# Changing a minibinder against a hemerythrin-like domain

The target is a hemerythrin-like domain-containing protein from Azospirillum thermophilum, and the sequence used may represent a single domain of it.

Target sequence: MDDKCGVSELDGEHRELLTLHNDLVHALLGRASLDLERAFLDTVHHSAALHFRTEGRLIRRTAYARAGEHLADHRRFLAGVLRLRAQATDGPSLCDAALMLRCWLVEHFQEDRDLLDWLRRQARDCL

The starting design was an 83-residue helical minibinder.

Starting sequence: SKEEIRREIKNVLGQLAIAFLLYRMSEKNLPRNIRDLSENADDEDLAEEIKEAIESTLENMEDIKEIIKELIEELIELLRELA

Structure prediction before any mutation:
């Protein structure tokens, strides 16, 4: 009942993605093995895809006006992660990938502000 | 040198911490995917996509377990060299 339009669920998923980002930075400072860096990118992909499935469900359920733009951003992020994963051949290349991923996460959370505001308005209307 | 060995030990411990976190994140992803599968069982294409996500997550968890085993073996060897 407290999470009528999924705002709390999305907030929780954003915090989890930020934690993963911070841990990636620490891994690169520690010179993580190639296998560990590949496992990290696979974890990012699985976690982001799950998060985007949740957002997509809520976007469709509430008829979010900017759905097309937002879903296109999701596709660009996941494709970017897959490109980084395919290019992971040694530790230095994964450092560059991690910097690009950090920049994208910051931008995505800024774009999600509008979606979260929309979902909060939908929750108030349901009351 | 012993200083180099100590630095390598710190690096291995850092990698272990990350590997454990990745495993825990993947474990948390599983019940969410299982919930989504049960909620979308009637949509055959989406249900198949979710099943593939579950299988891929489980495979990654097995890979992480192997990474942890290898890091622990490396740590033990480094501790022997320090002694």
């Amino acid at each position: 009942m407290d999470d009528k339009c999924g705002v709390s669920e999305l907030d929780g998923e954003h915090r989890e993605l930020l934690t993963l980002h911070n841990d990636l930075v620490h891994a690169l400072l520690g010179r993580a093995s190639l296998d560990l860096e590949r496992a990290f990118l696979d974890t990012v992909h699985h976690s982001a895809a799950l998060h985007f499935r949740t957002e997509g469900r809520l976007i469709r359920r509430t008829a979010y006006a900017r759905a097309g733009e937002h879903l296109a951003d999701h596709r660009r992020f996941l494709a970017g992660v897959l490109r980084l994963r395919a290019q992971a051949t040694d530790g230095p290349s994964l450092c560059d990938a991690a910097l690009m991923l950090r920049c994208w996460l910051v931008e995505h959370f800024q774009e999600d502000r509008d979606l979260l505001d929309w979902l909060r308005r939908q929750a108030r209307d349901c009351l | 040198s012993k200083e180099e060995i100590r630095r390598e030990i710190k690096n291995v411990l850092g990698q272990l911490a990350i590997a454990f976190l990745l495993y825990r994140m993947s474990e948390k992803n599983l019940p969410r995917n299982i919930r989504d599968l049960s909620e979308n069982a009637d949509d055959e294409d989406l249900a198949e996509e979710i099943k593939e996500a579950i299988e891929s997550t489980l495979e990654n968890m097995e890979d992480i377990k192997e990474i942890i085993k290898e890091l622990i073996e490396e740590l033990i060897e480094l501790l022997r060299e320090l002694a």

The site on the target was mostly helical. At one end lay a loop, Arg31 to Ser33, beside a nonpolar patch of Ala27, Leu36, Ala39 and Phe40. The surface continued past Thr43, His46, Ser47 and Leu50 to a charged end bearing Glu13, Glu16, Arg53 and Arg57.

All structures and effects on binding described here were computed, and none has been tested by experiment. Each design was made from, and compared with, the best one so far, called the parent sequence. Changed residues always belong to the binder, and their contact partners to the target.

## Design 1: D36E/E70D

Binder Asp36 formed salt bridges with target Arg53 and Arg57, while Glu70 sat near the like-charged Asp35. Exchanging the acids was computed to be neutral, and the parent sequence stayed. Glu36 bridged only to Arg53, and Asp70 had no lasting contact. Losing a repulsion may have offset losing an attraction.

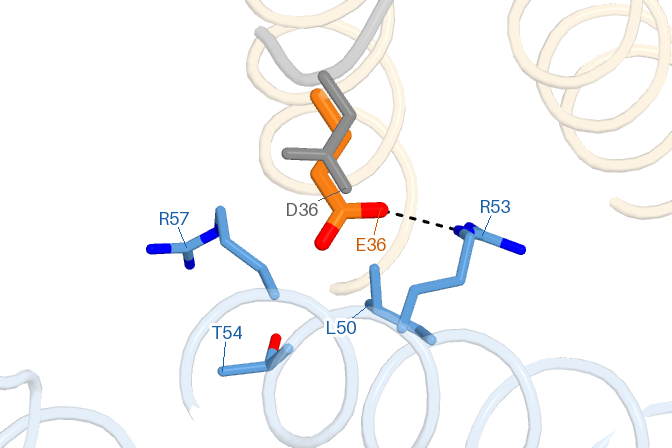
D36E near target Arg53 and Arg57, with the old side chain in gray, the new one in orange and target residues in blue. Only one of the repeated predictions is pictured each time, with dashes for its possible hydrogen bonds; the text goes by what most predictions agree on, which may be fewer bonds.

## Design 2: M25Q/S26N/P31A/N60L

Binder Met25 rested on target Leu20, Ser26 grazed Thr43, and Pro31 had no regular partner. Asn60 hydrogen-bonded to Thr43 and the Ala39 backbone and lay against His46.

This design came out ahead in the prediction and became the parent sequence. Gln25 touched Leu20 and Thr43, Asn26 hydrogen-bonded to Thr43, and Leu60 settled against Ala39, Asp42 and Thr43. Leucine may have suited this partly nonpolar spot, while Ala31, though it made no contact, could have steadied the first helix by replacing proline.

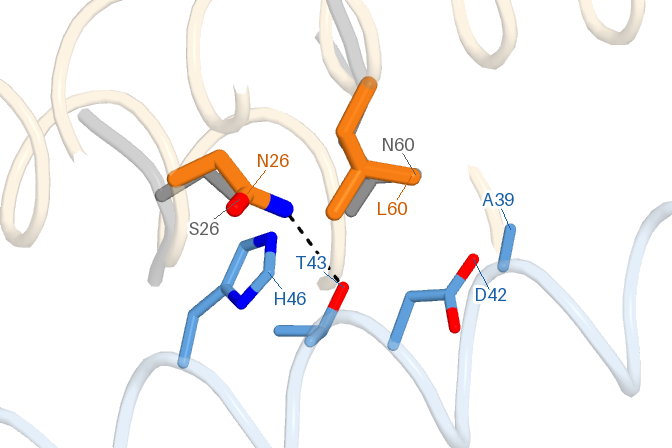
N60L and S26N with target Ala39, Asp42, Thr43 and His46.

## Design 3: Q25M/N26S

These changes reverted binder Gln25, which touched target Leu20 and Thr43, and Asn26, which hydrogen-bonded to Thr43. The prediction came out level, leaving the parent sequence in place. Met25 lay against Glu16 and Leu20, and Ser26 only brushed Thr43. The previous gain therefore probably arose from N60L, P31A or both.

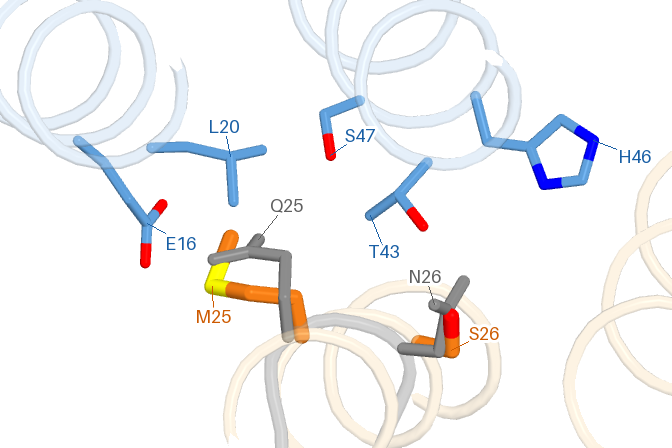
Q25M and N26S with target Glu16, Leu20 and Thr43.

## Design 4: Q15N/L22E/I50H/S56N

Binder Gln15 hydrogen-bonded to the target backbone at Arg31 and Ser33 and touched Ala32 and Leu36. Leu22 covered Ala39, Phe40 and Thr43, Ile50 skimmed Arg53, and Ser56 hydrogen-bonded to His46.

The combination was computed to be strongly unfavorable and was dropped. No reliable binding arrangement emerged, so the new contacts were unknown. Burying a glutamate against the nonpolar patch was one plausible cause, and shortening the side chain that reached the loop was another.

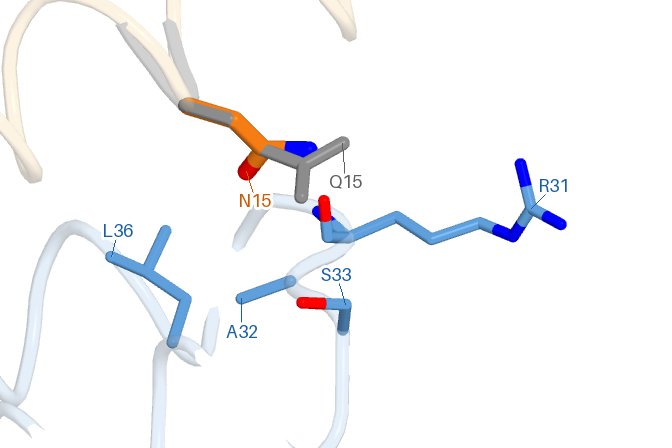
Q15N, laid onto the earlier design's pose, beside target Arg31, Ala32, Ser33 and Leu36.

## Design 5: G14F/I50Y

Binder Gly14 had no lasting target contact, and Ile50 just reached target Arg53. The pair was computed to be favorable and was carried forward. Phe14 lay over Ala27 and Gly30, and Tyr50 leaned on Arg53. Small target residues leave room for a flat ring, so phenylalanine probably covered surface that glycine had left open.

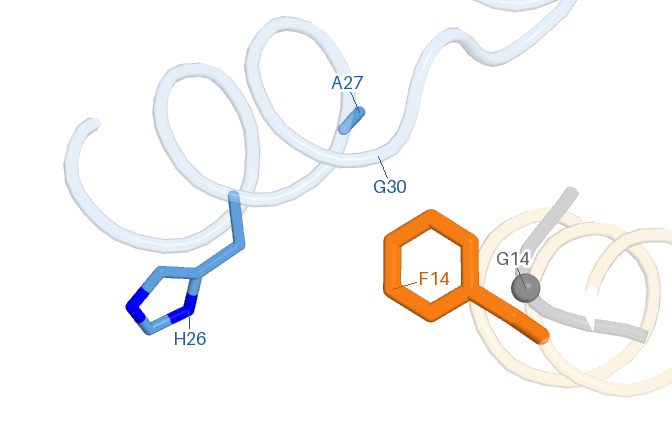
G14F beside target His26, Ala27 and Gly30.

## Design 6: L22A/E27K

Binder Leu22 contacted target Ala39, Phe40 and Thr43, whereas Glu27 had no consistent partner. In the prediction this design came out ahead, making it the new parent sequence.

Ala22 touched only Phe40, but its binder neighbors gained contacts: Ile18 with Ala27, Ala19 with Leu36, and Leu21 with Phe40. A smaller side chain may have let the helix sit more snugly. Lys27 made no direct contact, although an effect of the charge reversal could not be excluded.

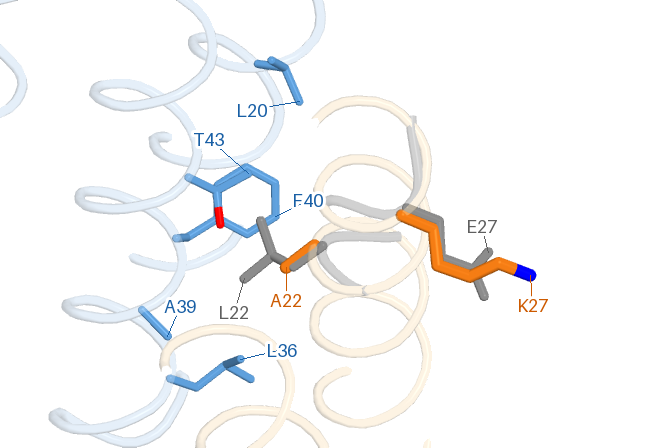
L22A and E27K with target Leu36, Ala39, Phe40 and Thr43.

## Design 7: F14D/Q15E

Binder Phe14 covered target Ala27 and Gly30, and Gln15 touched Ala32 and Leu36 while hydrogen-bonding to the Ser33 backbone. Introducing acids here was computed to be unfavorable, so the parent sequence was kept. Glu15 preserved the glutamine's contacts, but Asp14 found no partner. The missing ring was the likelier cause, though the added negative charge may also have mattered.

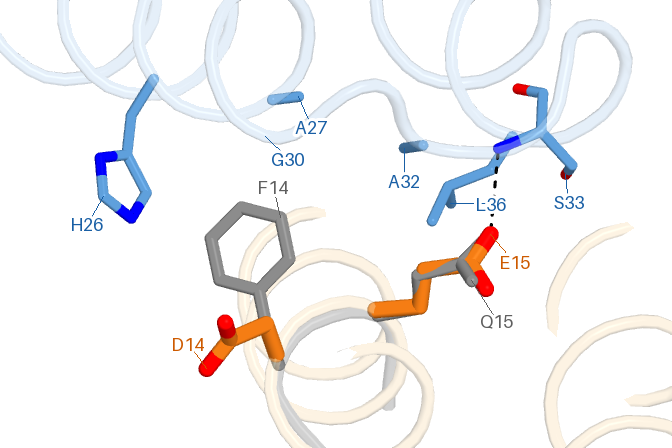
F14D and Q15E with target Ala27, Gly30, Ala32, Ser33 and Leu36.

## Design 8: L21I/N26S/Y50I/E52D

Binder Leu21 touched target Phe40, Asn26 hydrogen-bonded to Thr43, Tyr50 lay along Arg53, and Glu52 had no regular contact. The changes came out even in the prediction and were not kept.

Ile21 reached both Phe40 and Asp23, Ser26 and Ile50 only grazed their partners, and Asp52 stayed clear of the target. Giving up the tyrosine at no apparent cost suggested that G14F had supplied most of the gain in design 5.

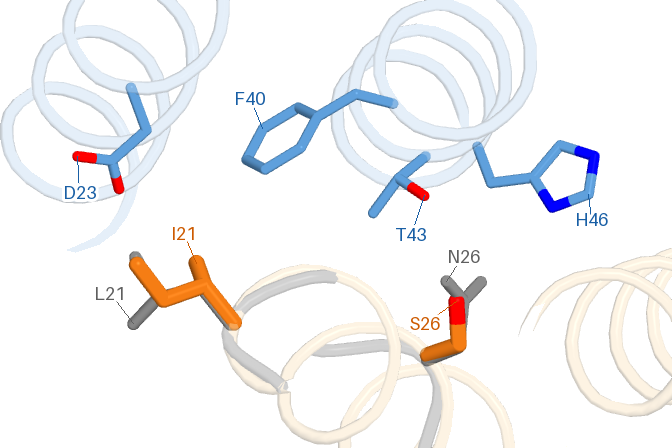
L21I and N26S with target Asp23, Phe40 and Thr43.

## Design 9: F14Q/N26L

Binder Phe14 sat over target Ala27 and Gly30, and Asn26 made its hydrogen bond to Thr43. Replacing both put the design behind in the prediction, and it was set aside. Gln14 held no contact, while Leu26 touched Thr43 without hydrogen bonding. Since that bond had seemed dispensable, the loss of the ring was again suspect, although the bulk of leucine may have contributed.

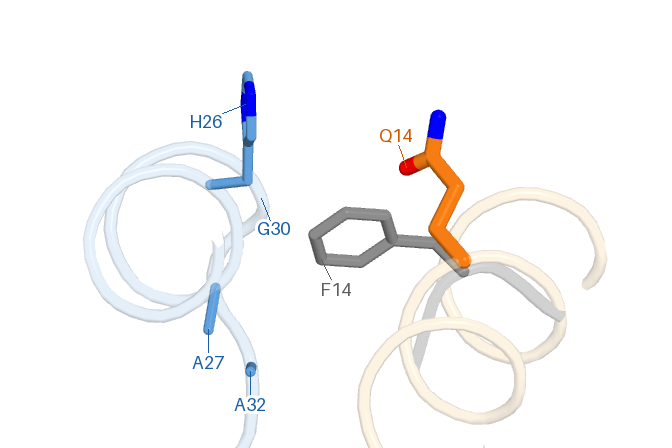
F14Q near target Ala27, Gly30 and Ala32.

## Design 10: A19L/N26Q

Binder Ala19 touched target Leu36, and Asn26 hydrogen-bonded to Thr43. Enlarging both was computed to be very unfavorable, and neither change was retained.

Leu19 still met Leu36, and Gln26 hydrogen-bonded to both Thr43 and His46. However, binder Leu21 lost Phe40, and binder Arg32 lost its bond to the Leu50 backbone. The larger side chains may have disturbed the seating of the helix by more than the new local contacts could repay.

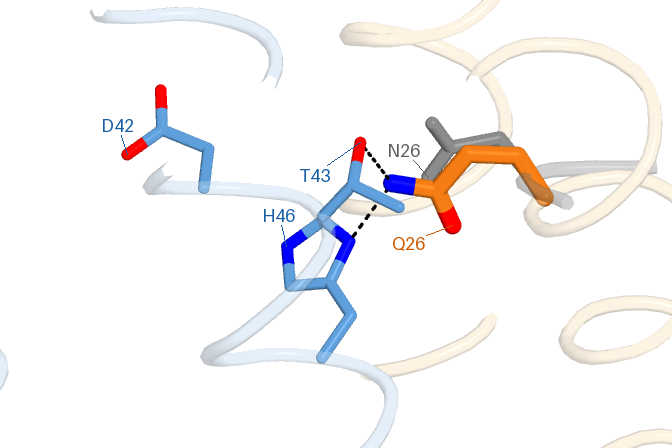
N26Q with target Asp42, Thr43 and His46.

## Design 11: L21I/N26S

Part of design 8 was repeated, replacing binder Leu21, which touched target Phe40, and Asn26, which bonded to Thr43. The computed effect was again neutral, and the parent sequence stood. Ile21 met Asp23 and Phe40, and Ser26 hardly reached Thr43. The matching outcomes implied that Y50I/E52D had made little difference.

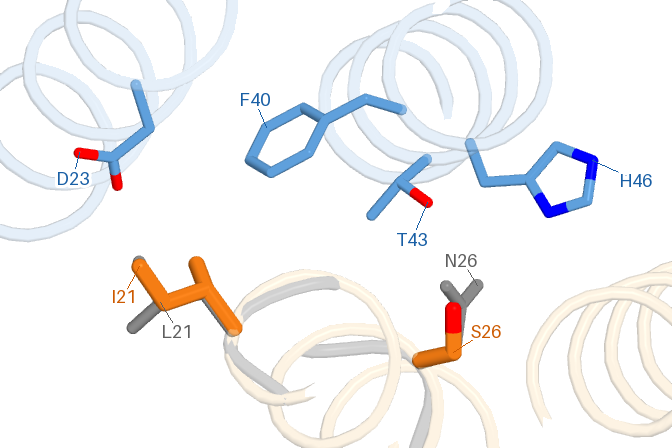
L21I and N26S beside target Asp23, Phe40, Thr43 and His46.

## Design 12: Q15V/L21M/R32Y/L60K

Binder Gln15 held the target loop and Leu36, Leu21 touched Phe40, and Leu60 lay against Ala39, Asp42 and His46. Binder Arg32 bridged to Glu13, touched Leu50 and hydrogen-bonded to its backbone and to Thr54, despite the nearby positive charges of Arg53 and Arg57.

This design came out far behind in the prediction and was discarded. The binder shifted, leaving Val15 touching only Ala32, Met21 only Asp23, and Tyr32 only Leu50. Lys60 formed a salt bridge with Asp42 but approached the like-charged Arg85. With contacts lost all along the site, no single change could be blamed.

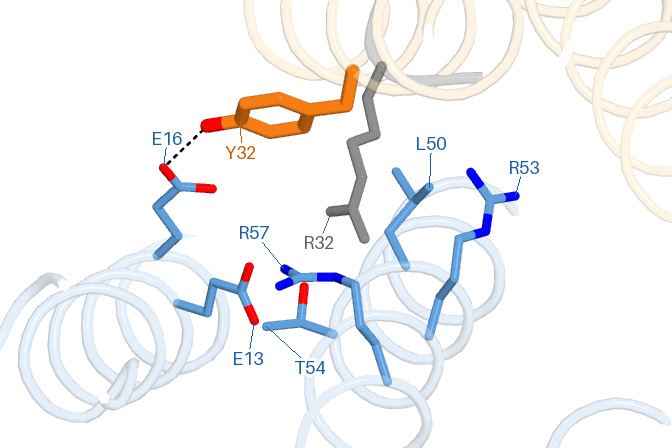
R32Y among target Glu13, Leu50, Arg53, Thr54 and Arg57.

## Design 13: K28D/N29Q

Binder Lys28 formed a salt bridge with target Glu16, and Asn29 hydrogen-bonded to Ser47 while touching Leu50. The computed effect was strongly unfavorable, so the parent sequence remained.

Asp28 had no partner, and Gln29 touched His46, Ser47 and Leu50 without the hydrogen bond. Binder Gln25 also lost its bonds to Glu16 and Ser47. An acid placed near Glu16 may have been repelled, unsettling this polar network.

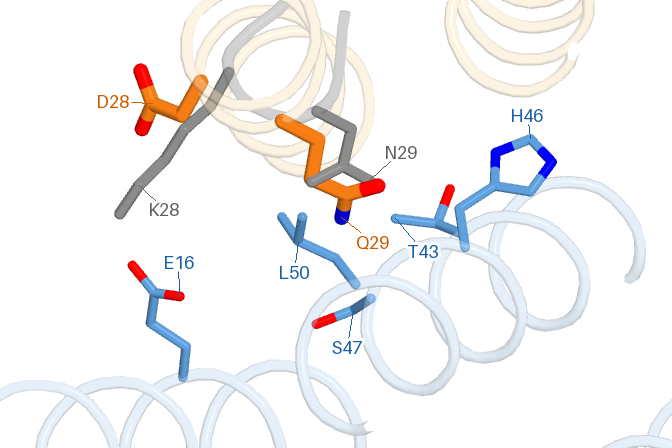
N29Q and K28D with target Glu16, His46, Ser47 and Leu50.

## Design 14: L21R/I67V

Binder Leu21 lay against target Phe40, and Ile67 against Asp35 and Leu36. The design came out neither ahead nor behind in the prediction and was not adopted.

Val67 kept the same partners, while Arg21 touched Thr19 and formed a salt bridge with Asp23. That bridge may have compensated for losses elsewhere, since binder Phe14 left Ala27 and Gly30 and binder Gln15 lost its bond to Ser33.

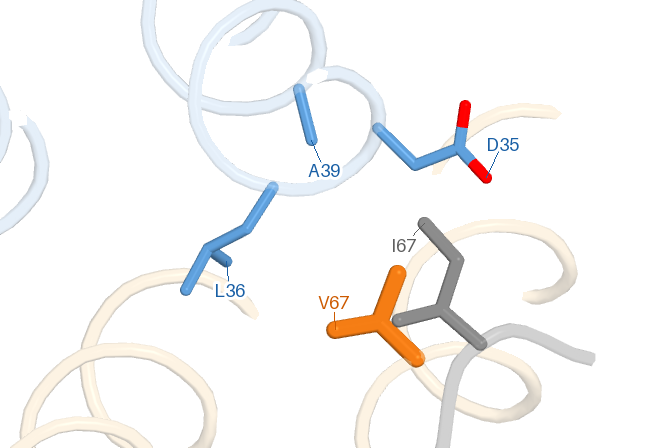
I67V with target Asp35, Leu36 and Ala39.

## Design 15: N29H/R32Q

Binder Asn29 contacted target Ser47 and Leu50, and Arg32 engaged Glu13, Leu50 and Thr54 close to Arg53 and Arg57. These changes were computed to be about neutral, and the parent sequence was retained.

His29 spread across Thr43, His46, Ser47 and Leu50, while Gln32 touched only Leu50. Broader packing and relief from the target's arginines may have balanced the lost polar bonds.

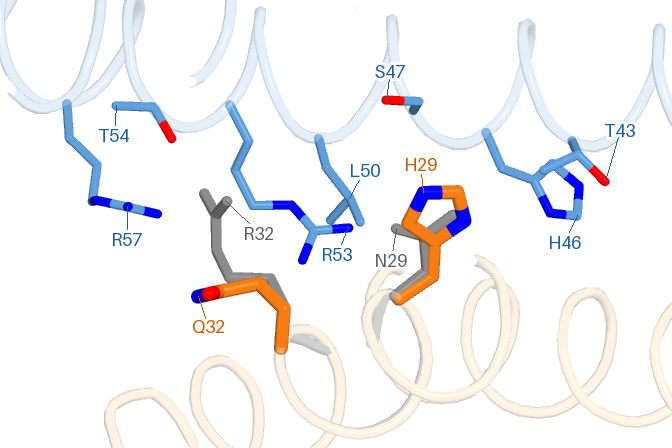
N29H and R32Q with target His46, Ser47, Leu50, Arg53 and Thr54.

## Design 16: Q15Y/L60H

Binder Gln15 touched target Ala32 and Leu36 and bonded to the Ser33 backbone, while Leu60 met Ala39, Asp42 and His46. The prediction placed this design behind, and it went no further.

Tyr15 hydrogen-bonded to the backbone of Gly30 and Arg31, but binder Phe14 lost Ala27 and Gly30, perhaps crowded out by the new ring. His60 bonded to His46 yet gave up Ala39. Both changes seemed to trade nonpolar contact for polar bonds.

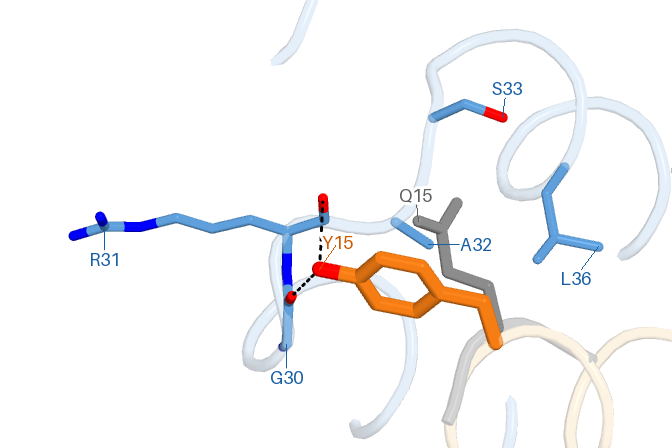
Q15Y with target Gly30, Arg31, Ala32, Ser33 and Leu36.

## Design 17: N33F/A53E

Binder Asn33 hydrogen-bonded to target Arg53, which binder Ala53 lightly brushed. The pair was computed to be highly unfavorable and was abandoned.

Phe33 lay on Leu50, and Glu53 only grazed His46 and Arg53. The salt bridges from binder Lys28 to Glu16 and from binder Arg32 to Glu13 disappeared, though others formed. Extra bulk may have disrupted this polar end, but the contacts did not fully explain so large a drop.

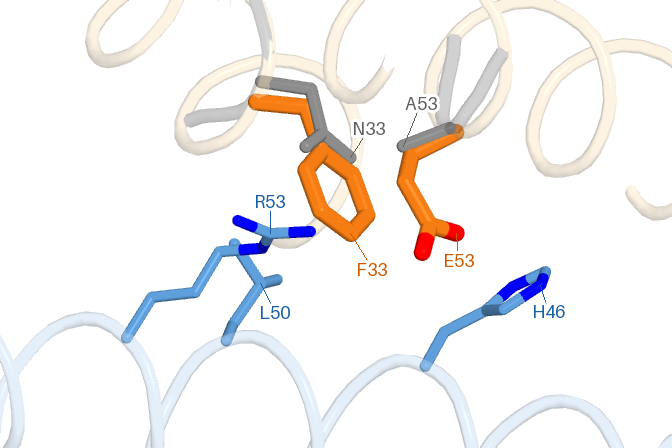
N33F and A53E with target His46, Leu50 and Arg53.

## Design 18: F14Y/A19L

Binder Phe14 covered target Ala27 and Gly30, and Ala19 touched Leu36. This design came out behind in the prediction, leaving the parent sequence unchanged.

Tyr14 met His26 and Gly30, and Leu19 stayed on Leu36, but binder Ile18 lost Leu36 and binder Leu21 lost Phe40. The latter loss had also accompanied A19L in design 10, hinting that leucine was too large here, although it was never tested alone.

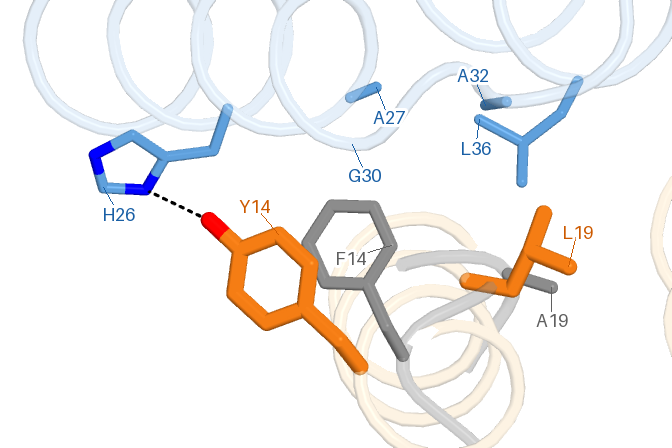
F14Y and A19L with target His26, Ala27, Gly30 and Leu36.

## The final design

The best overall was design 6, which carried G14F/L22A/M25Q/S26N/E27K/P31A/I50Y/N60L. It came out far ahead of the starting design in the prediction, with a confidently modeled interface.

Final sequence: SKEEIRREIKNVLFQLAIAFLAYRQNKKNLARNIRDLSENADDEDLAEEYKEAIESTLELMEDIKEIIKELIEELIELLRELA

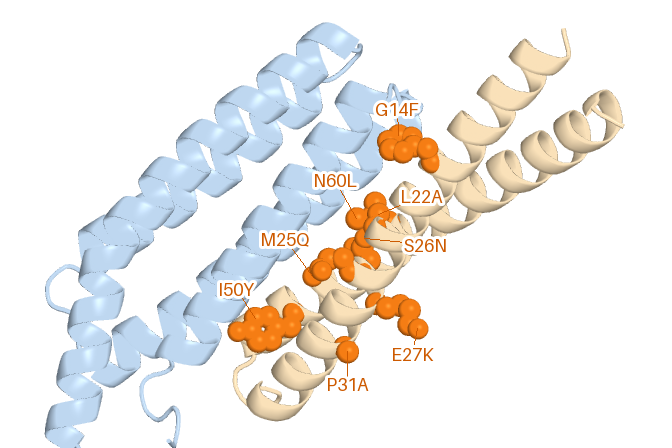
The whole final complex, with the target in pale blue, the binder in pale orange and side chains that differ from the start as orange spheres.

## What this target wants from a binder

At the nonpolar end, the predictions favored a close fit from the binder's first helix: phenylalanine at 14 over target Ala27 and Gly30, Ile18 against Ala27, Leu36 and Phe40, and small alanines at 19 and 22. Binder Gln15 tied this end to the target's loop backbone. On the second helix, they favored leucine at 60 beside target Ala39, while isoleucine or valine at 67 could cover Leu36.

At the charged end, the favored designs offered complementary polar groups, with binder Lys28 facing target Glu16, and binder Asn33 and Asp36 facing Arg53. Binder Gln25, Asn29 and Arg32 added hydrogen bonds but could be replaced in some combinations. Positions 21 and 50 were also tolerant, and serine served about as well as asparagine at 26.

The predictions argued against aspartate or glutamine at binder position 14, acids at 22 or 28, and added bulk at 15, 19, 26 or 33. These changes all came in combinations, so each warning is an inference. Overall, the predictions favored side chains that fit without displacing their neighbors, as several designs gained a hydrogen bond or salt bridge and still came out behind.